The target was L-dopachrome isomerase from Dikarya.

Target sequence: MPFLELLTNATLSREQSKELALSLSKTASEILRKPEALISVRVQANEVLTFAGTHDPCFQLRITSLGNLKPDNTILFSKAFADFLKIKIGVENDRGYIVFSDPGYKGTTGAELWGSKHE

Starting antibody Fv (heavy chain H: and light chain L:, each numbered sequentially): VH: EVQLVQSGAEVKKPGSSVKVSCKASGGTFKRYTYSWVRQAPGQGLEWMGGINSNFGTANYAQKFQGRVTITADESTSTAYMELSSLRSEDTAVYYCARDDRRLQNAASWGQGTLVTVSS VL: NFMLTQPHSVSESPGKTVTISCTRSSGDIRIASVYWYQQRPGSAPTTVIYRDDKRPSGVPDRFSGSIDSSSNSASLTISGLKTEDEADYYCQSYSYTSDITVFGGGTKLTVL

Structure prediction before any mutation:
């Protein structure tokens, strides 16, 4: 049940941020091999953010996903997501971090999707 | 399951336009990607473009850029593909397909619409 | 962008196993989901594999999909071939750089 959280200092209108969130949701579905119905995306644009000591365009992307984050995969996935961001918002693919997290099914109640269940 | 019902066969002259419809029955129209794929006689499947029904934003294969327009009407649960400046090589069966990301089943396909372009 | 290359045709006897390859020309095959479609003559395509290796409801378990990173390819394998399996088969993947869908050229499967 993936969560994607994008933080960037790129300047986006509200409509551009909405379009980015849905585009990232579709792209994440294809890259992570997860149904889009299970994906949640948060976009925080127009933030104060630095990378390597400058305010030039940059990003932080956190990706939480269950069961598919082996090291070989995450290398490929990070390149794809970084390239996606470069294409969509013009942030260089080497000016940010992508963090993958797999919380595991252990310690999750019932292995269910909280967001989809509580709508 | 969801059915995609396309408009009937058409015969067109070179230089004219054709607009094919694809009506979704059952379920919601939103949260899906509708794709248009054509197949010339004896040939393979060729992707023309698609539309995310949440945005109304379409994307197109470069070959068709400038000649194809893909739209959606949420109120009638119908996607449309219009191809202009028709040539004889545009004679093909035109399919719509919908990616149903909430189910484990893959995309649903319409029955196809034969468009014949002849002098 | 990239191309997906399939053999033009394959043939095999009933009861045997056939494998149809789908090779990606650039970029890693593992980067995006691969889908497989069956098209019988005169019919619309139907999906037999989605997201690399998953079968829609109603597709027999003798249909399987796999990814081979060493050859940068996907494969559709059909075991226990039946005459009704005679069809054209297409692979498909997604280009996130152009936001487009890419189809393979198709493979005609003949069951002799």
């Amino acid at each position: 049940m993936p969560f994607l959280e994008l933080l960037t200092n790129a300047t986006l209108s509200r409509e551009q941020s909405k379009e980015l969130a849905l585009s990232l949701s579709k792209t994440a579905s294809e890259i992570l091999r997860k149904p889009e119905a299970l994906i949640s995306v948060r976009v925080q644009a127009n933030e104060v953010l630095t990378f390597a000591g400058t305010h030039d365009p940059c990003f932080q992307l956190r990706i939480t996903s269950l069961g598919n984050l082996k090291p070989d995969n995450t290398i490929l996935f990070s390149k794809a997501f970084a390239d996606f961001l470069k294409i969509k918002i013009g942030v260089e693919n080497d000016r940010g971090y992508i963090v993958f997290s797999d919380p595991g099914y252990k310690g999750t109640t019932g292995a269910e999707l909280w967001g989809s269940k509580h709508e | 399951e969801v059915q995609l019902v396309q408009s009937g066969a058409e015969v067109k002259k070179p230089g004219s336009s054709v607009k094919v419809s694809c009506k979704a029955s059952g379920g919601t129209f939103k949260r899906y990607t509708y794709s248009w794929v054509r197949q010339a006689p004896g040939q393979g499947l060729e992707w023309m473009g698609g539309i995310n029904s949440n945005f109304g934003t379409a994307n197109y294969a470069q070959k068709f850029q400038g000649r194809v327009t893909i739209t959606a009407d949420e109120s009638t649960s119908t996607a449309y593909m219009e191809l202009s400046s028709l040539r004889s090589e545009d004679t093909a069966v035109y399919y719509c397909a919908r990616d149903d990301r909430r189910l484990q089943n893959a995309a649903s396909w319409g029955q196809g619409t034969l468009v014949t372009v002849s002098s | 962008n990239f191309m997906l290359t399939q053999p033009h045709s394959v043939s095999e006897s009933p009861g045997k196993t056939v494998t149809i390859s789908c090779t990606r020309s650039s970029g890693d095959i593992r980067i995006a989901s691969v889908y497989w479609y069956q098209q019988r003559p005169g019919s619309a395509p139907t999906t037999v594999i989605y997201r690399d290796d998953k079968r829609p409801s109603g597709v027999p378990d003798r249909f399987s999909g796999s990814i081979d990173s060493s050859s940068n390819s996907a494969s559709l394998t059909i075991s226990g071939l039946k005459t009704e399996d005679e069809a054209d088969y297409y692979c498909q993947s997604y280009s996130y750089t152009s936001d487009i869908t890419v189809f393979g050229g198709g493979t005609k499967l003949t069951v002799l």

All structures and binding outcomes described here were computed, not measured.

## Variant 1

H:phenylalanine 55 to asparagine and L:arginine 51 to tyrosine were checked together in silico, and the pair looked like an upgrade in predicted binding. In CDR-L2, L:Arg51 had rested against target Arg33 and Pro35. The tyrosine kept those contacts, added packing against target Lys34 and hydrogen-bonded to its backbone. In CDR-H2, H:Asn55 lay against target Leu22, as the phenylalanine had. A neutral ring plausibly suited the basic target loop better than another positive charge, although neither substitution was tested alone. This variant became the template, the design on which further substitutions were made.

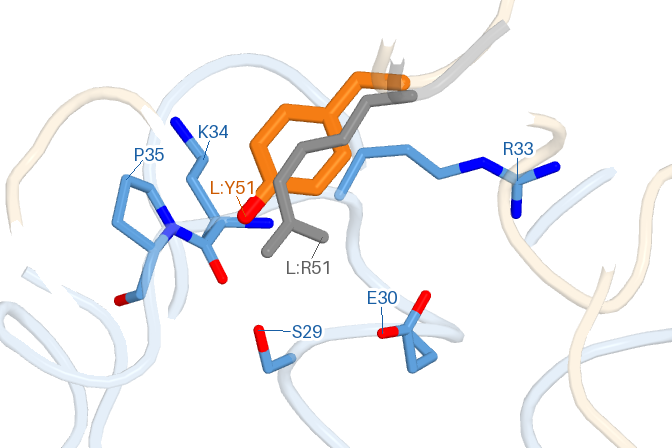
L:arginine 51 to tyrosine beside target Arg33, Lys34 and Pro35, with the old side chain gray, the new one orange and target residues blue. These views use one predicted model apiece and draw its polar contacts as dashes; a bond that most other predictions lack is treated as absent in the text.

## Variant 2

When L:serine 33 to lysine was introduced, the predicted verdict for binding was severe impairment. This CDR-L1 serine had touched target Arg33 and hydrogen-bonded to target Glu30, including backbone to backbone. The variant could not be placed reliably on the target. A long, positive side chain may have been too bulky here, or repelled by the target arginine. The template was kept.

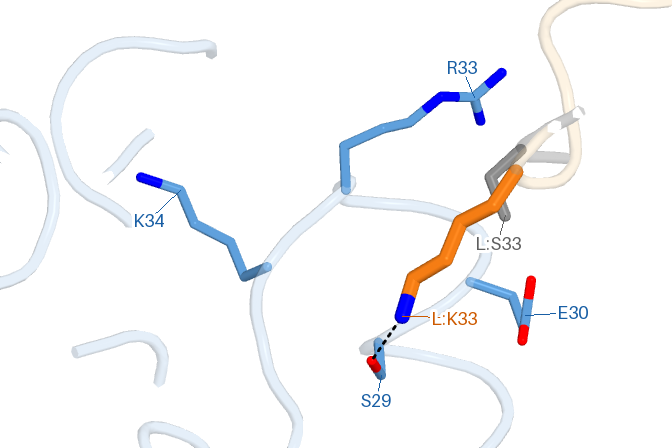
L:serine 33 to lysine near target Ser29, Glu30, Arg33 and Lys34.

## Variant 3

In the variant with L:alanine 32 to aspartate and L:tyrosine 51 to glutamine, predicted recognition of the target was far poorer. L:Ala32 had made a backbone hydrogen bond to target Arg33, while L:Tyr51 lay along the same target loop. No dependable binding mode emerged. Losing the ring or partly burying a new charge could each have been costly, and neither substitution was retained.

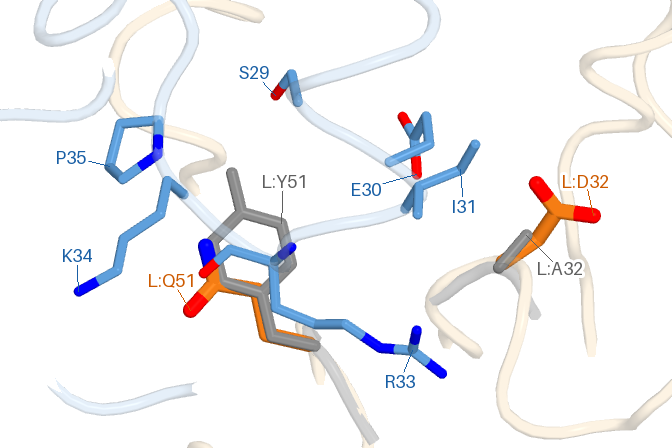
L:alanine 32 to aspartate and L:tyrosine 51 to glutamine, overlaid on the template's pose near target Glu30, Arg33, Lys34 and Pro35.

## Variant 4

Engineered into the template, L:tyrosine 94 to arginine loosened predicted binding. The CDR-L3 tyrosine had lain against target Lys26 and Glu30 and hydrogen-bonded to target Thr27. Arginine only grazed the first two, and the backbone hydrogen bonds of CDR-L1 were disturbed. Its flexible side chain seemed a poor replacement for a flat ring on this helix, so the tyrosine stayed.

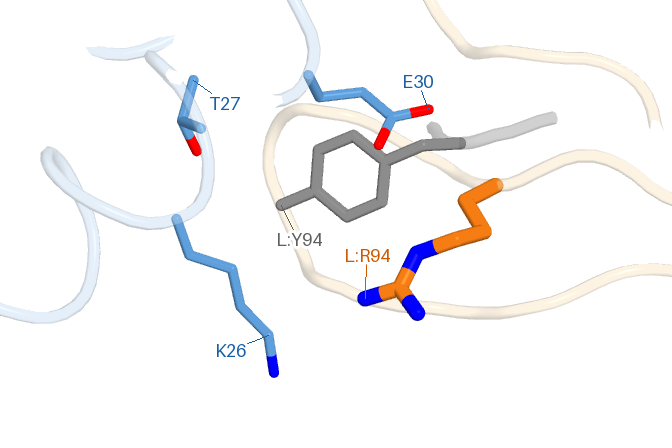
L:tyrosine 94 to arginine beside target Lys26, Thr27 and Glu30.

## Variant 5

For the binder carrying H:asparagine 55 to serine and L:isoleucine 29 to tyrosine, modelled association was strongly disfavored relative to the template. H:Asn55 had contacted target Leu22, whereas L:Ile29 had only brushed target Arg33. The new complex was too uncertain to interpret, and those modest contacts did not explain so large a loss. Both substitutions were dropped.

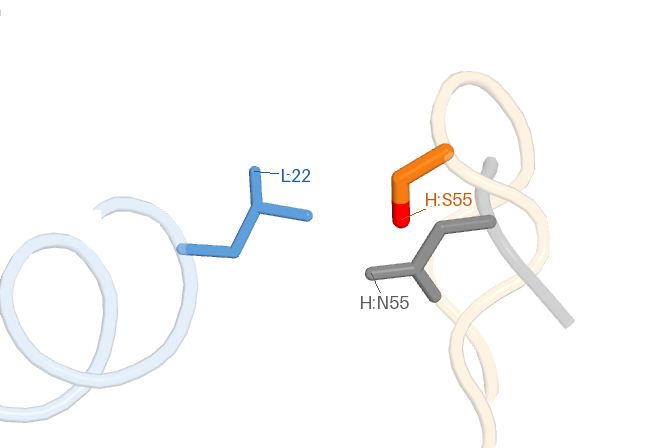
H:asparagine 55 to serine beside target Leu22.

## Variant 6

The L:isoleucine 31 to leucine variant was expected to bind far more weakly than the template. L:Ile31 had nestled against target Leu76, Phe77 and Ala80, a hydrophobic patch on a helix. Leucine is similarly nonpolar but branches farther from the backbone, and it yielded no trustworthy structure of the complex. Shape therefore appeared to matter, and isoleucine was kept.

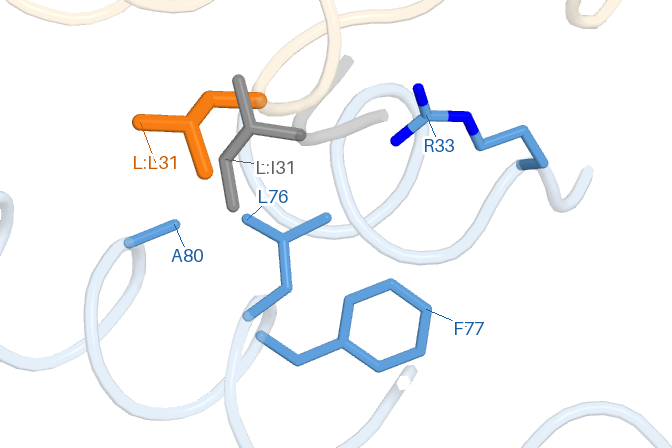
L:isoleucine 31 to leucine near target Arg33, Leu76, Phe77 and Ala80.

## Variant 7

Checked in silico, L:arginine 30 to glycine with L:tyrosine 35 to lysine looked like a major downgrade in predicted binding. L:Arg30 had leaned on target Leu76 and made a backbone hydrogen bond to target Arg33. L:Tyr35 had both touched and hydrogen-bonded to target Glu30. The variant's placement was uncertain. Glycine may have slackened CDR-L1, or lysine may have failed to replace the ring. The template was unchanged.

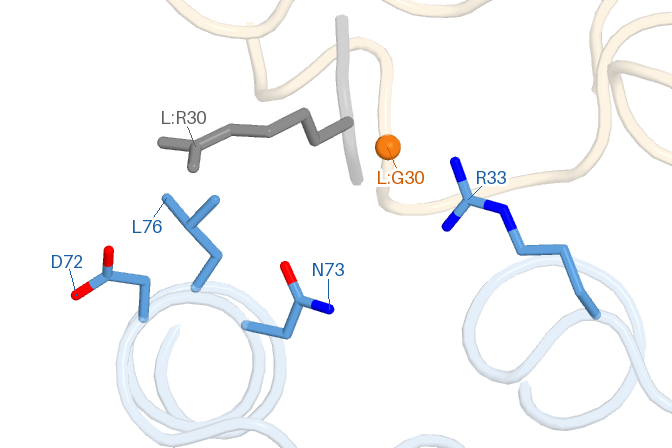
L:arginine 30 to glycine, overlaid on the template's pose near target Arg33, Asp72, Asn73 and Leu76.

## Variant 8

With L:isoleucine 31 to asparagine and L:aspartate 52 to tyrosine introduced, the computed verdict was a large impairment of binding. One substitution put a polar amide where isoleucine had met the target's hydrophobic patch, and the other removed the charge behind a salt bridge to target Arg33. Either could have explained why no convincing complex was found. Neither was carried forward.

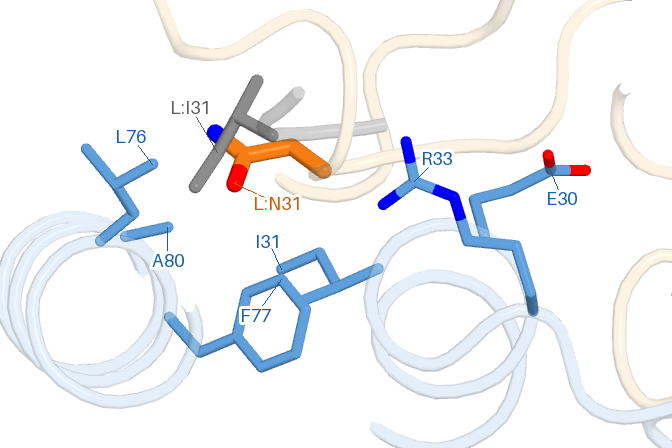
L:isoleucine 31 to asparagine, overlaid on the template's pose near target Leu76, Phe77 and Ala80.

## Variant 9

In the L:tyrosine 94 to lysine variant, modelled recognition was much poorer. Where the tyrosine had engaged target Lys26, Thr27 and Glu30, lysine held no lasting contact. L:Ser33 also lost its backbone-to-backbone bond with target Glu30. As with arginine, a flexible cation near target Lys26 seemed unable to stand in for the ring, and the template stood.

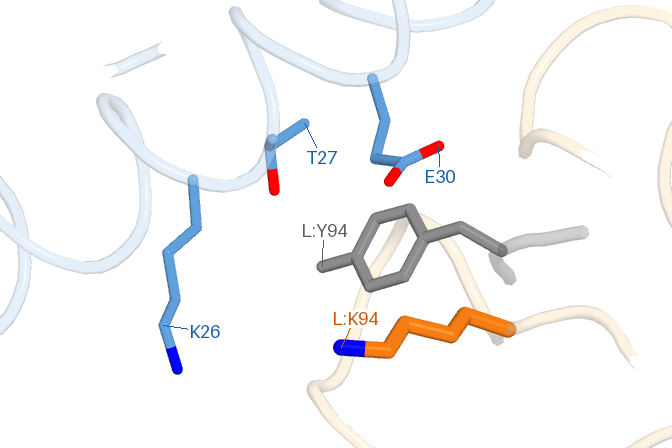
L:tyrosine 94 to lysine near target Lys26, Thr27 and Glu30.

## Variant 10

Built into the template, L:serine 33 to alanine tightened predicted binding. Alanine gave up the hydroxyl's hydrogen bond to target Glu30, but kept the backbone bond to that residue and the contact with target Arg33. Elsewhere, L:Tyr96 gained a hydrogen bond to target Asp83, while L:Ile31 lost touch with target Phe77. Together with the lysine result at this position, that suggested small size mattered more than polarity. This variant became the template.

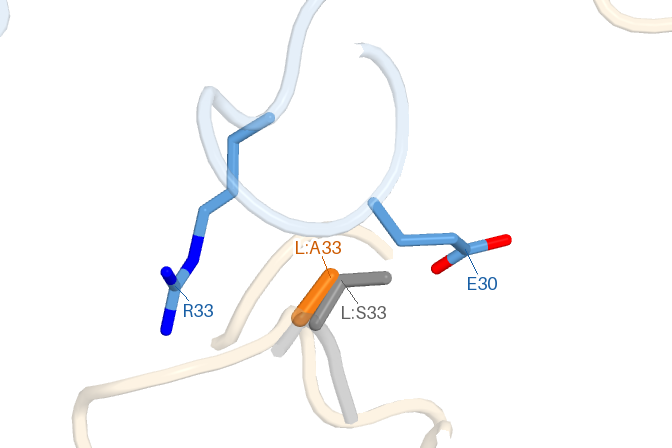
L:serine 33 to alanine beside target Glu30 and Arg33.

## Variant 11

For the binder carrying H:leucine 103 to isoleucine, predicted association was about on par with the template. The CDR-H3 leucine had rested on target Trp114 and His118, whereas isoleucine found no consistent partner. The hydrogen bond from L:Tyr96 to target Asp83 also disappeared. These contacts seemed dispensable, but without a gain the substitution was not adopted.

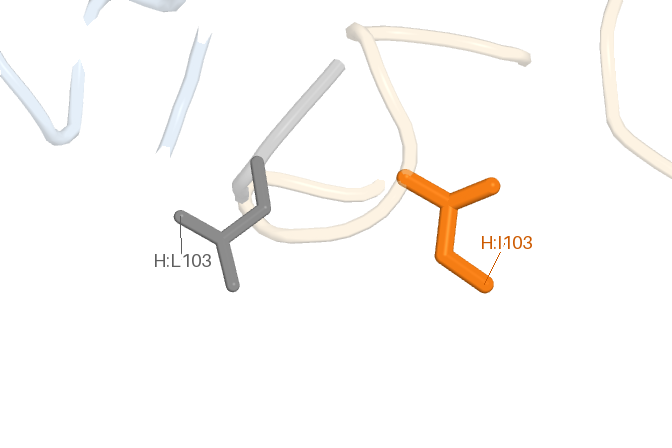
H:leucine 103 to isoleucine, with the template overlaid on the variant's pose and no target residue near enough to draw.

## Variant 12

The variant combining L:aspartate 28 to alanine and L:isoleucine 31 to lysine was expected to bind much more weakly than the template. Both original residues had touched target Leu76, and L:Ile31 had also met target Ala80 and made a backbone hydrogen bond to target Arg33. The binding geometry was left unresolved. A charge on the hydrophobic patch was a plausible cause, though the alanine could have contributed. Both were discarded.

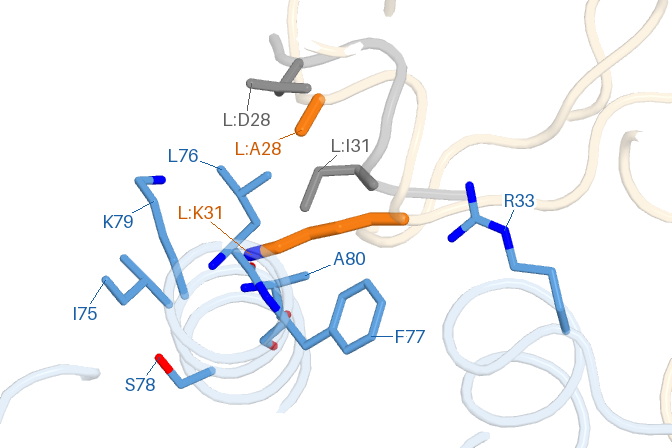
L:aspartate 28 to alanine and L:isoleucine 31 to lysine, overlaid on the template's pose near target Arg33, Leu76, Lys79 and Ala80.

## Variant 13

Tested in silico, H:asparagine 55 to leucine with H:leucine 103 to glutamate looked like an upgrade in predicted binding. In the template, H:Asn55 had only skimmed target Leu22, whereas the new leucine packed against it. H:Glu103 gave up the contacts with target Trp114 and His118, and L:Tyr96 lost its hydrogen bond to target Asp83. Nonpolar contact between the two leucines offered a reasonable explanation, but the substitutions were not tested separately. Both entered the template.

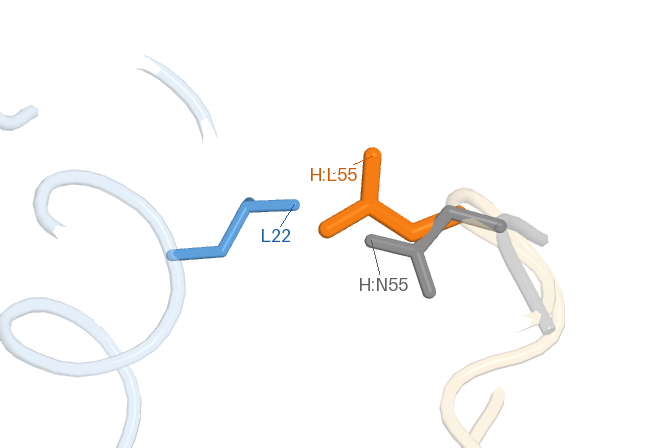
H:asparagine 55 to leucine beside target Leu22.

## Variant 14

When H:serine 53 to glycine and L:tyrosine 94 to arginine were introduced, the modelled verdict for binding was heavy impairment. Neither serine nor glycine at this CDR-H2 position engaged the target consistently. L:Arg94 formed a salt bridge with target Glu30, but sat near the like charge of target Lys26 and lacked the tyrosine's packing and hydrogen bond to target Thr27. This echoed the earlier arginine result, although glycine may have added to the loss. The template was retained.

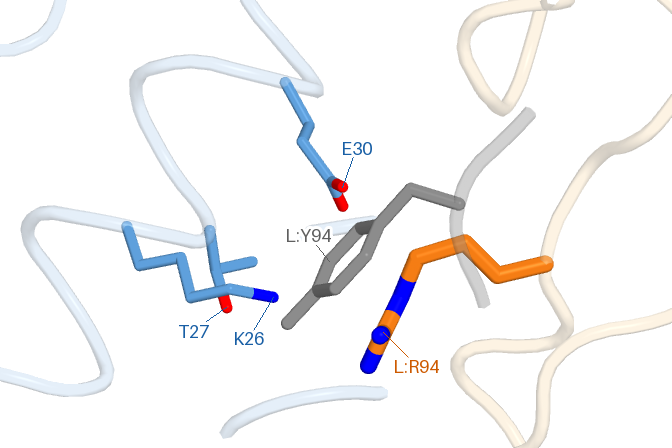
L:tyrosine 94 to arginine near target Lys26, Thr27 and Glu30.

## Variant 15

In the variant with L:tyrosine 35 to lysine and L:tyrosine 96 to serine, computed recognition was far poorer. L:Lys35 traded the ring's packing and hydrogen bond with target Glu30 for a salt bridge. In CDR-L3, L:Ser96 touched target Thr27 instead of target Ala80 and Asp83. The new charge pair apparently did not repay the loss of two aromatic side chains, and neither substitution was kept.

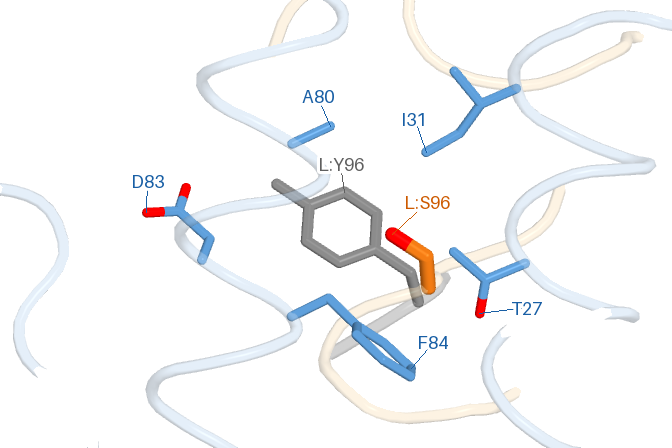
L:tyrosine 96 to serine near target Thr27, Ala80, Asp83 and Phe84.

## The resulting design

The best design was variant 13, which differed from the start at H:Leu55, H:Glu103, L:Ala33 and L:Tyr51. Its predicted binding was far better than that of the starting antibody, with moderate confidence in the modelled interface.

Its sequence: VH: EVQLVQSGAEVKKPGSSVKVSCKASGGTFKRYTYSWVRQAPGQGLEWMGGINSNLGTANYAQKFQGRVTITADESTSTAYMELSSLRSEDTAVYYCARDDRREQNAASWGQGTLVTVSS VL: NFMLTQPHSVSESPGKTVTISCTRSSGDIRIAAVYWYQQRPGSAPTTVIYYDDKRPSGVPDRFSGSIDSSSNSASLTISGLKTEDEADYYCQSYSYTSDITVFGGGTKLTVL

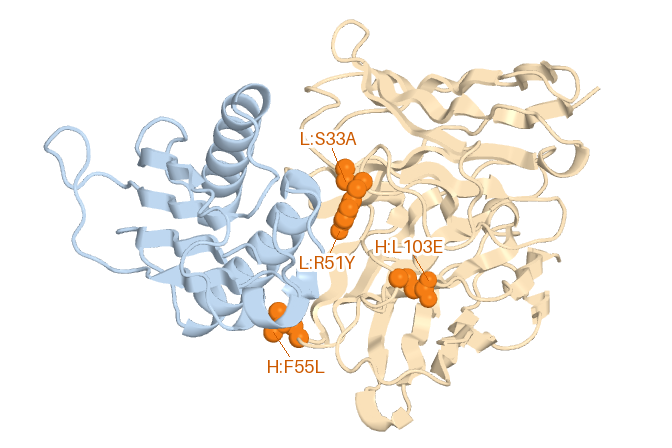
The whole final complex, with the target pale blue, the binder pale orange and side chains that differ from the start as orange spheres.

The predictions favored an interface carried mainly by the light chain around target Glu30 and Arg33. CDR-L1 held these residues through backbone hydrogen bonds, and did best with the small L:Ala33 and the beta-branched L:Ile31. Tyrosines supplied broad surfaces: L:Tyr51 on the target loop from Arg33 to Pro35, L:Tyr94 on target Lys26, Thr27 and Glu30, L:Tyr35 on target Glu30, and L:Tyr96 on target Ala80 and Asp83. Of these, only L:Tyr94 was tested alone.

The best design also kept salt bridges from L:Asp52 to target Arg33 and from H:Arg101 to target Glu36, and set the nonpolar H:Leu55 against target Leu22. The position occupied by H:Glu103 appeared tolerant.

The predictions disfavored lysine in place of L:Ser33, either lysine or arginine in place of L:Tyr94, and every variant that replaced L:Ile31, even with leucine. They favored keeping the interface tyrosines over exchanging them for flexible positive side chains, even when a salt bridge to target Glu30 resulted.